# Shaping a nanobody against a SnoaL-like domain protein

The target is a SnoaL-like domain-containing protein. Its site combines one face of a helix with neighbouring loops bearing proline, aromatic and charged residues.

Target sequence: MRDKAREPEDLTRLFVERSNAGDAEGVAELYEPDAVMAYPPGETTVGRPAIRALWEEVLSHNPRFEPEPPLPTLISGDIALTATPPKDGTRARAQVARRQPDGTWLRLLDQPEFRPPE

Starting nanobody: EVQLVESGGGLVQPGGSLRLSCAASGFIFGLMNLSWVRQAPGKGLEWIGRIKMDGRVKYNPSLESLVTISRDNSKNTLYLQMNSLRAEDTATYYCAREIFNAYGDDTDGFNYWGQGTTVTVSS

A model of the two together, with the target as the first chain:
Amino acid sequence: MRDKAREPEDLTRLFVERSNAGDAEGVAELYEPDAVMAYPPGETTVGRPAIRALWEEVLSHNPRFEPEPPLPTLISGDIALTATPPKDGTRARAQVARRQPDGTWLRLLDQPEFRPPE
Amino acid sequence: EVQLVESGGGLVQPGGSLRLSCAASGFIFGLMNLSWVRQAPGKGLEWIGRIKMDGRVKYNPSLESLVTISRDNSKNTLYLQMNSLRAEDTATYYCAREIFNAYGDDTDGFNYWGQGTTVTVSS
Repeated sequence: MRDKAREPEDLTRLFVERSNAGDAEGVAELYEPDAVMAYPPGETTVGRPAIRALWEEVLSHNPRFEPEPPLPTLISGDIALTATPPKDGTRARAQVARRQPDGTWLRLLDQPEFRPPE
Repeated sequence: EVQLVESGGGLVQPGGSLRLSCAASGFIFGLMNLSWVRQAPGKGLEWIGRIKMDGRVKYNPSLESLVTISRDNSKNTLYLQMNSLRAEDTATYYCAREIFNAYGDDTDGFNYWGQGTTVTVSS
């Protein structure tokens, strides 16, 4: 039984923790059933099953994810914007999360890496 | 199973141009950084350049004016365009997949290689 995100910022922490634990199913559970992730770069992965399959592939390489201290969360009603500032000019991220009926939060949109303009 | 298959090699006259392709399968192509490497007869391996998952390219400075690396993720294909070919560009050309890095950082090395395609520059 996995901890749920009580605040939007928990999603970022849980993503890193579950990824480092090799838990692709647990990572996918942080997303709404129809969530959209803009990953790999230039591609779109839609829906929790596809996000799980993508993350199974990512985690099969045994990557190491570092903790990502977020920028302050913006909240309007049941919608939150979480963001991670760039590191070394790269890796800026942003997600839109939504409060669920039980009061916990899930991601519905995920832009895990902003690309430079052409 | 991971496969990388180069094609497009052959005989070309000095000053000519050639485009090599590397068809990839058995992995999610868009997650991986990829390189071209060549080996001239009797010589060691020479790195040509690397294209990241996000499309950014870094070249061996000695070859930068002669080559262009690109990728088409919709076709799972890596390309090497070579122009103004010289006899010293005669080599076997390999595509290679970098060890995965979730952040796309510079490589710790390559874990898969193609069989190579031979380019001969000769009059």

All structures and binding effects here are computed, not measured. Numbering runs sequentially along each chain rather than following an antibody scheme.

Initially, the nanobody's CDR1 loop lies against target Tyr39, Pro40 and the helix around Glu57. CDR2 meets target Pro41, while CDR3 reaches target Val58, His61, Pro63, Phe65 and Arg91. Each trial makes substitutions in the best nanobody so far, called the working design, and is judged against it.

## The three binding loops

Does a variant with alanine in place of Gly55, proline in place of Arg56 and glycine in place of Ala102 outperform the working design?

No, predicted binding is far worse, and no reliable complex emerges. Glycine removes the methyl group resting on target Phe65, while the other substitutions may distort CDR2.

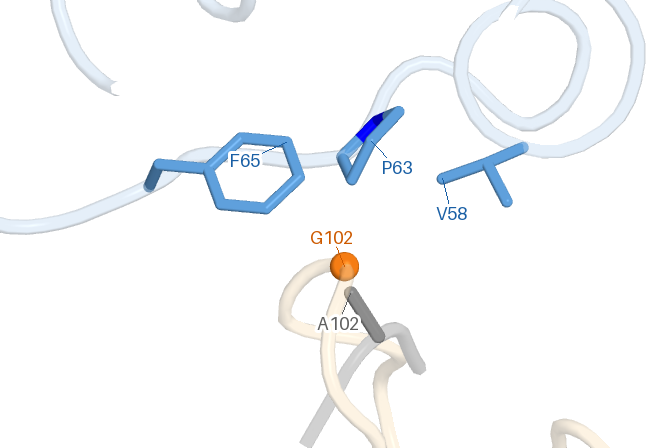
Glycine (orange) in place of Ala102 (gray), with target Val58, Pro63 and Phe65 (blue). Dashes in these pictures mark polar contacts in a single prediction; the text follows the consensus of the predictions, so the two can differ.

Is it worth putting histidine in place of Ile28, glutamine in place of Gly30 and glutamate in place of Asp54?

Probably not: binding is predicted to fall sharply, with no settled placement. Binder Ile28 originally leans on target Glu57. Binder Asp54 sits near target Glu113, and glutamate keeps that potentially repulsive negative charge.

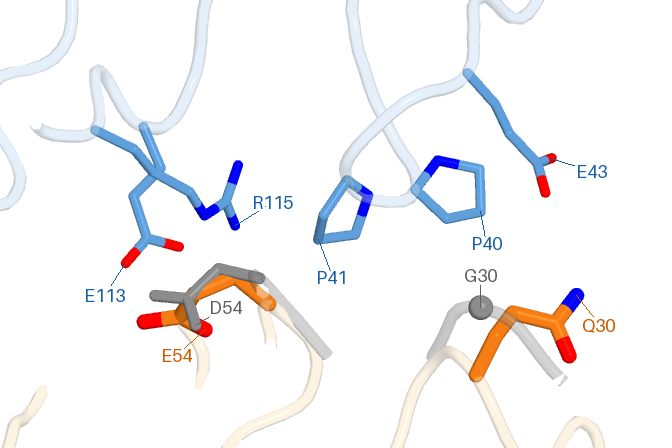
Glutamate in place of Asp54 and glutamine in place of Gly30, with target Pro40, Pro41 and Glu113.

Would I regret ordering proline in place of Gly30, tyrosine in place of Leu31 and phenylalanine in place of Tyr103?

Probably, as modelled binding gets much worse. Binder Leu31 nestles among target Tyr39, Pro40, Leu54, Glu57 and Val58, where tyrosine may be too bulky, though no dependable structure confirms this.

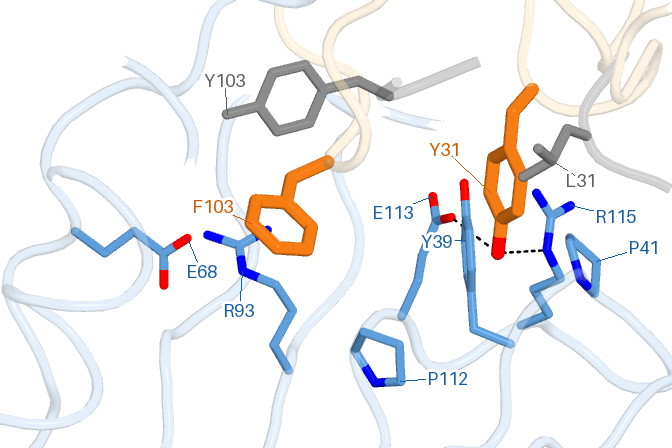
Phenylalanine in place of Tyr103 and tyrosine in place of Leu31, with target Tyr39, Pro41 and Arg93.

Does the nanobody do better with lysine in place of Phe27, isoleucine in place of Leu31 and tryptophan in place of Tyr103?

No, it is predicted to bind far less well. Binder Tyr103 contacts target Phe65 and Arg91 and hydrogen-bonds to the target's Glu66 backbone. Tryptophan may not reproduce this, but the variant's placement is uncertain and no single substitution can be blamed.

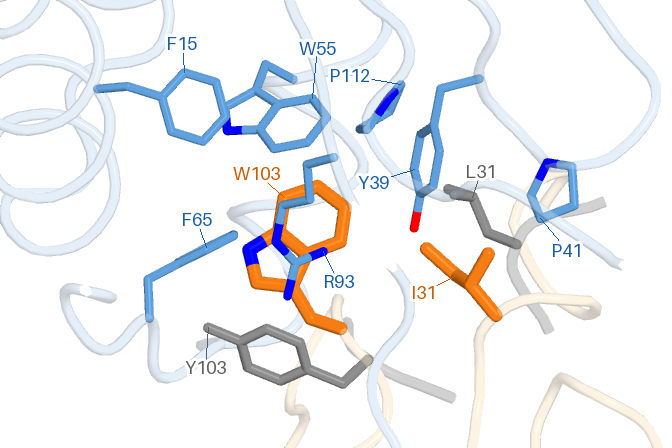
Tryptophan in place of Tyr103 and isoleucine in place of Leu31, with target Tyr39, Phe65 and Arg93.

Are isoleucine in place of Phe27 and leucine in place of Met53 worthwhile?

Probably not: a large loss of binding is expected, and the complex is unresolved. Branched leucine may fit target Pro41 less well than flexible methionine. Binder Phe27 only grazes target Glu57, but could support its own loop.

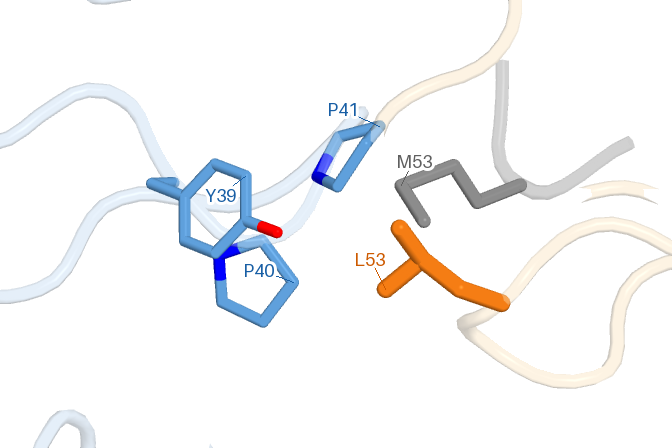
Leucine in place of Met53, with target Tyr39, Pro40 and Pro41.

## CDR3 and the end of the target helix

Would I regret histidine in place of Ile28 and isoleucine in place of Phe100?

Probably, since computed binding drops steeply and no clear arrangement appears. Binder Phe100 spreads its ring across target Val58, His61 and Pro63, a surface isoleucine may not cover. Histidine also makes the CDR1 contact more polar.

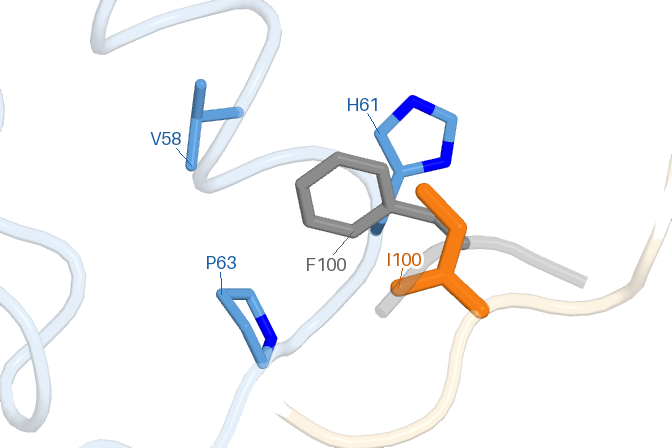
Isoleucine in place of Phe100, overlaid on the earlier pose with target Val58, His61 and Pro63.

Is it fair to say that threonine in place of Val57 and leucine in place of Ala102 beat the working design?

Yes, predicted binding improves, and both are carried forward. Binder Leu102 reaches target Pro63 as well as Phe65, although binder Phe100 loses target Val58. Neither side chain at binder position 57 steadily touches the target, so broader hydrophobic contact by leucine is the likelier explanation, though it is not tested alone.

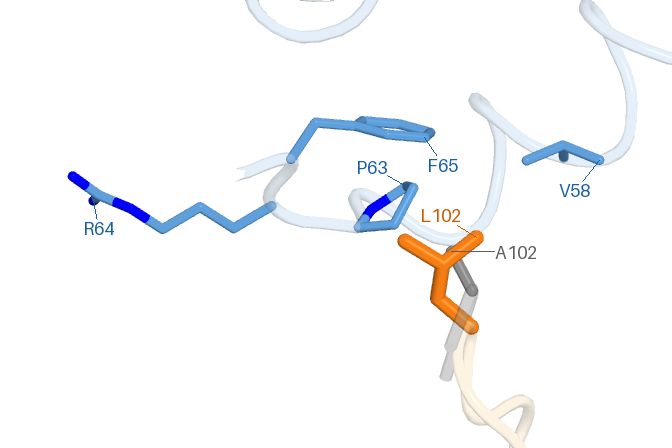
Leucine in place of Ala102, with target Val58, Pro63 and Phe65.

Is it worth trying leucine in place of Phe27, tyrosine in place of Phe100 and leucine in place of Asp105?

Probably not: much weaker binding is predicted, without a trustworthy pose. Binder Phe100 rests on target His61, where an added hydroxyl may fit poorly. The other two positions only brush the target in the working design.

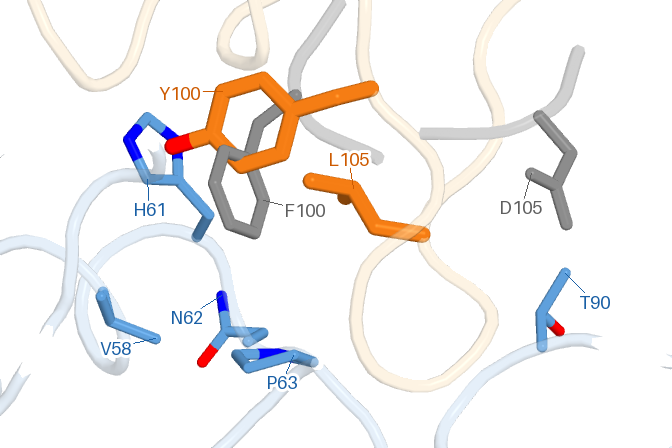
Tyrosine in place of Phe100 and leucine in place of Asp105, overlaid on the earlier pose with target His61 and Thr90.

## CDR1, CDR2 and the target's tail

Would I regret isoleucine in place of Leu31, glutamine in place of Asp54 and tyrosine in place of Arg56?

No, modelled binding improves, and all three join the working design. Neutral binder Gln54 keeps target Pro41, lies against Glu113 and Arg115, and hydrogen-bonds to Glu113, which aspartate would tend to repel. Binder Tyr56 retains a hydrogen bond to the target's Pro116 backbone and adds contact with Arg115 and Glu118.

Binder Ile31 keeps only target Tyr39 and Pro40, while binder Ile28 gains a backbone hydrogen bond to target Glu57. Isoleucine at position 31 also appears in an earlier losing variant, so its companions evidently matter.

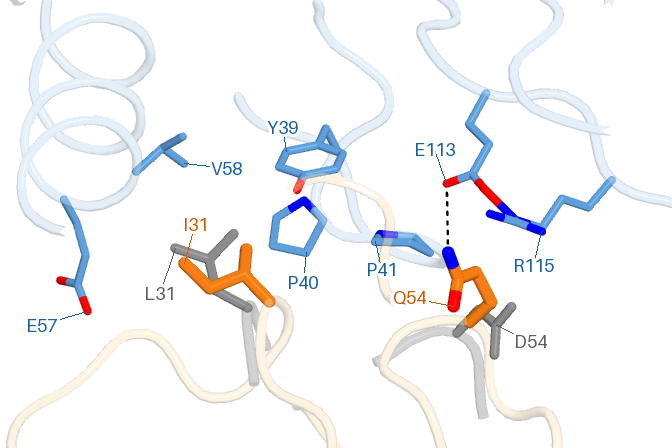
Isoleucine in place of Leu31 and glutamine in place of Asp54, with target Tyr39, Pro40, Glu113 and Arg115.

Do histidine in place of Ile28 and leucine in place of Gln54 outperform the working design?

No, predicted binding is far poorer, with no convincing complex. Leucine cannot make glutamine's hydrogen bond to target Glu113, and histidine may disturb the fit against target Leu54 and Glu57.

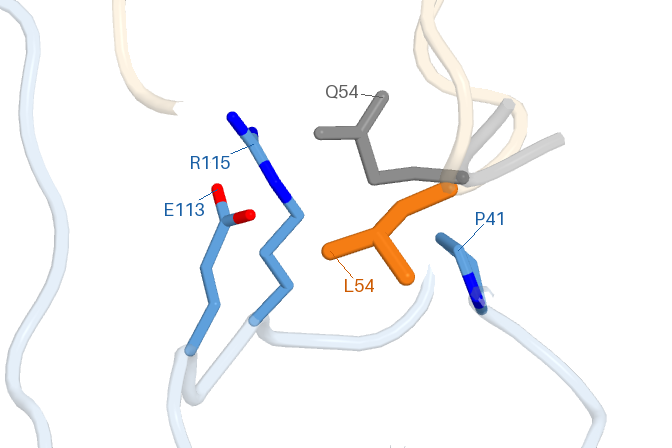
Leucine in place of Gln54, with target Pro41, Glu113 and Arg115.

Are arginine in place of Phe27, histidine in place of Gly55 and aspartate in place of Tyr56 worth making?

Probably not: binding is expected to fall heavily. Aspartate replaces a ring lying against target Arg115 and Glu118 with a charge that Glu118 could repel. Without a reliable pose, this remains an inference.

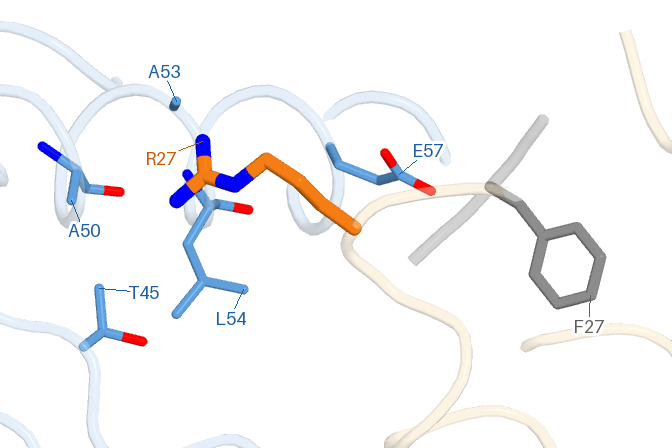
Arginine in place of Phe27, overlaid on the earlier pose with target Ala53, Leu54 and Glu57.

## The helix face and its surroundings

Would I regret ordering tryptophan in place of Phe27 and tyrosine in place of Phe100?

Probably: computed binding is much worse and the placement unclear. Binder Phe100 touches target His61 and Pro63, where burying a hydroxyl could be costly. However, both trials with this tyrosine also change binder Phe27.

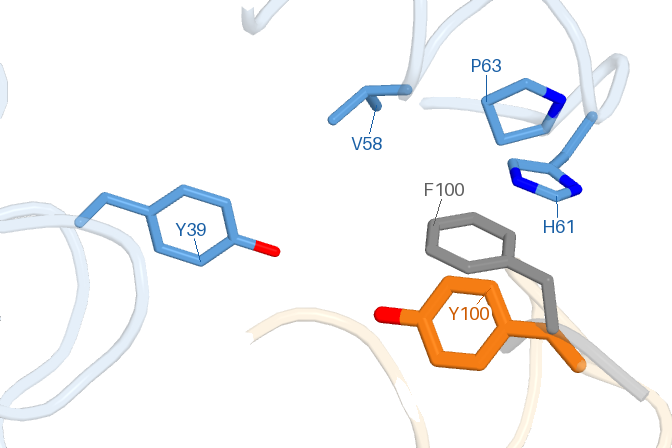
Tyrosine in place of Phe100, overlaid on the earlier pose with target Val58, His61 and Pro63.

Does the nanobody do better with tyrosine in place of Met32, arginine in place of Tyr56 and aspartate in place of Asn111?

Yes, stronger binding is predicted, and all three are kept. Where methionine has no steady contact, binder Tyr32 lies against target Glu57 and His61 and hydrogen-bonds to both. Binder Ile31 gains target Glu57, and binder Phe100 regains target Val58.

These gains plausibly outweigh the costs: binder Arg56 gives up tyrosine's contacts and sits near the likewise positive target Arg115, and binder Gln54 no longer rests on target Glu113. Binder position 111 makes no steady contact either way.

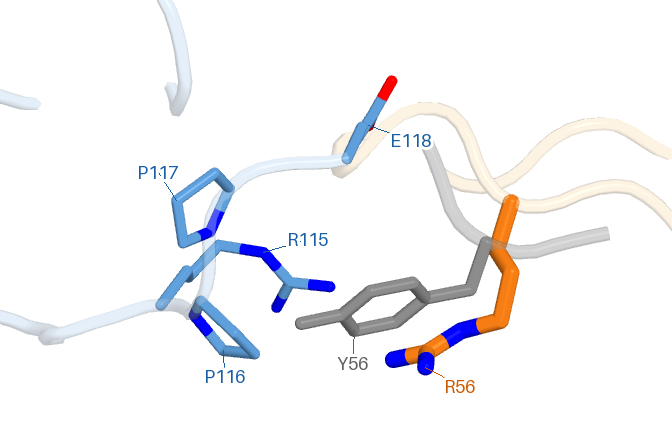
Arginine in place of Tyr56, with target Arg115, Pro116 and Glu118.

Is it worth putting lysine in place of Phe27, tyrosine in place of Gly30 and glutamine in place of Asp105?

Probably not: predicted binding falls sharply. Binder Tyr30 gains target Pro40 and Leu54, and some contacts form elsewhere, but glutamine forfeits the salt bridge to target Arg91. Binder Ile28 loses its backbone hydrogen bond, and binder Ile31 and Met53 leave target Tyr39, suggesting that the loops have shifted.

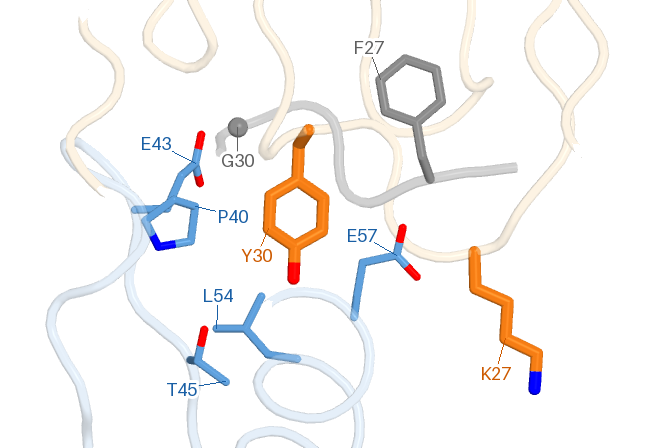
Tyrosine in place of Gly30 and lysine in place of Phe27, with target Pro40, Leu54 and Glu57.

Would I regret serine in place of Gly55 and asparagine in place of Phe100?

Probably, as modelled binding is far weaker, with no settled complex. Small, polar asparagine is unlikely to replace a ring against target Val58 and His61, and serine may restrict the CDR2 turn.

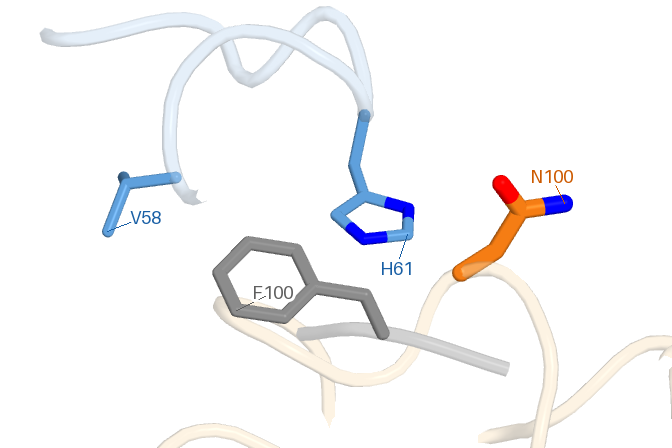
Asparagine in place of Phe100, with target Val58 and His61.

Do arginine in place of Ile28, histidine in place of Ile31 and tryptophan in place of Arg56 beat the working design?

No, predicted binding is far worse and the pose uncertain. The two isoleucines together cover target Tyr39, Pro40, Leu54 and Glu57, a largely nonpolar patch that polar replacements may suit poorly.

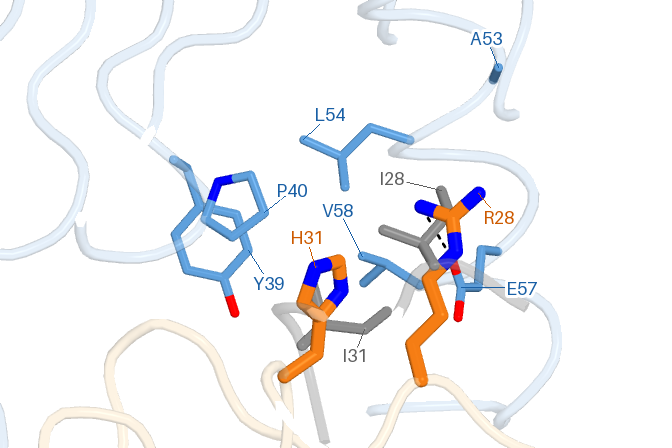
Histidine in place of Ile31 and arginine in place of Ile28, with target Tyr39, Pro40, Leu54 and Glu57.

## The whole interface

The best design comes from the thirteenth trial and differs from the start at Ile31, Tyr32, Gln54, Thr57, Leu102 and Asp111. It is predicted to bind far better than the starting nanobody, with a confidently modelled interface.

Final nanobody: EVQLVESGGGLVQPGGSLRLSCAASGFIFGIYNLSWVRQAPGKGLEWIGRIKMQGRTKYNPSLESLVTISRDNSKNTLYLQMNSLRAEDTATYYCAREIFNLYGDDTDGFDYWGQGTTVTVSS

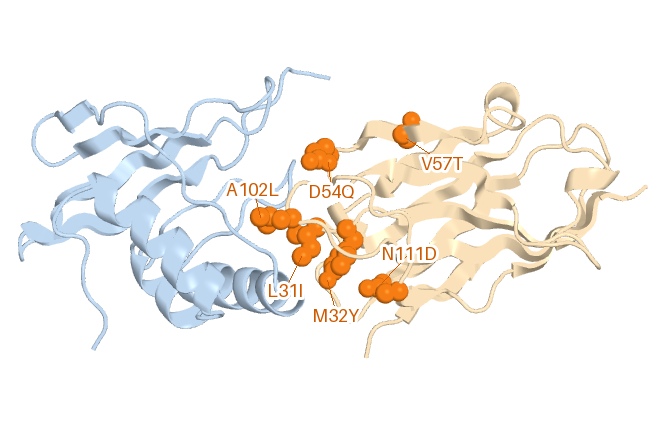
The final complex, with the target pale blue, the nanobody pale orange and side chains that differ from the start as orange spheres.

In CDR1, the predictions favor aliphatic side chains at positions 28 and 31, against target Leu54, Glu57, Tyr39 and Pro40, and a tyrosine at 32 that hydrogen-bonds to target Glu57 and His61. In CDR2, they favor methionine at 53 and neutral, polar glutamine at 54 around target Pro41. In CDR3, they favor Phe100 against target Val58 and His61, Leu102 against target Phe65, and aromatic Tyr103 and acidic Asp105 at target Arg91.

Every trial combines substitutions, so no individual effect is isolated. Still, the predictions argue against polar replacements for binder Ile28, larger residues at binder Gly30 or Gly55, and changes to binder Phe100, Tyr103 or Asp105. They also favor keeping binder Phe27: every variant replacing it fares far worse, which its faint target contact does not explain.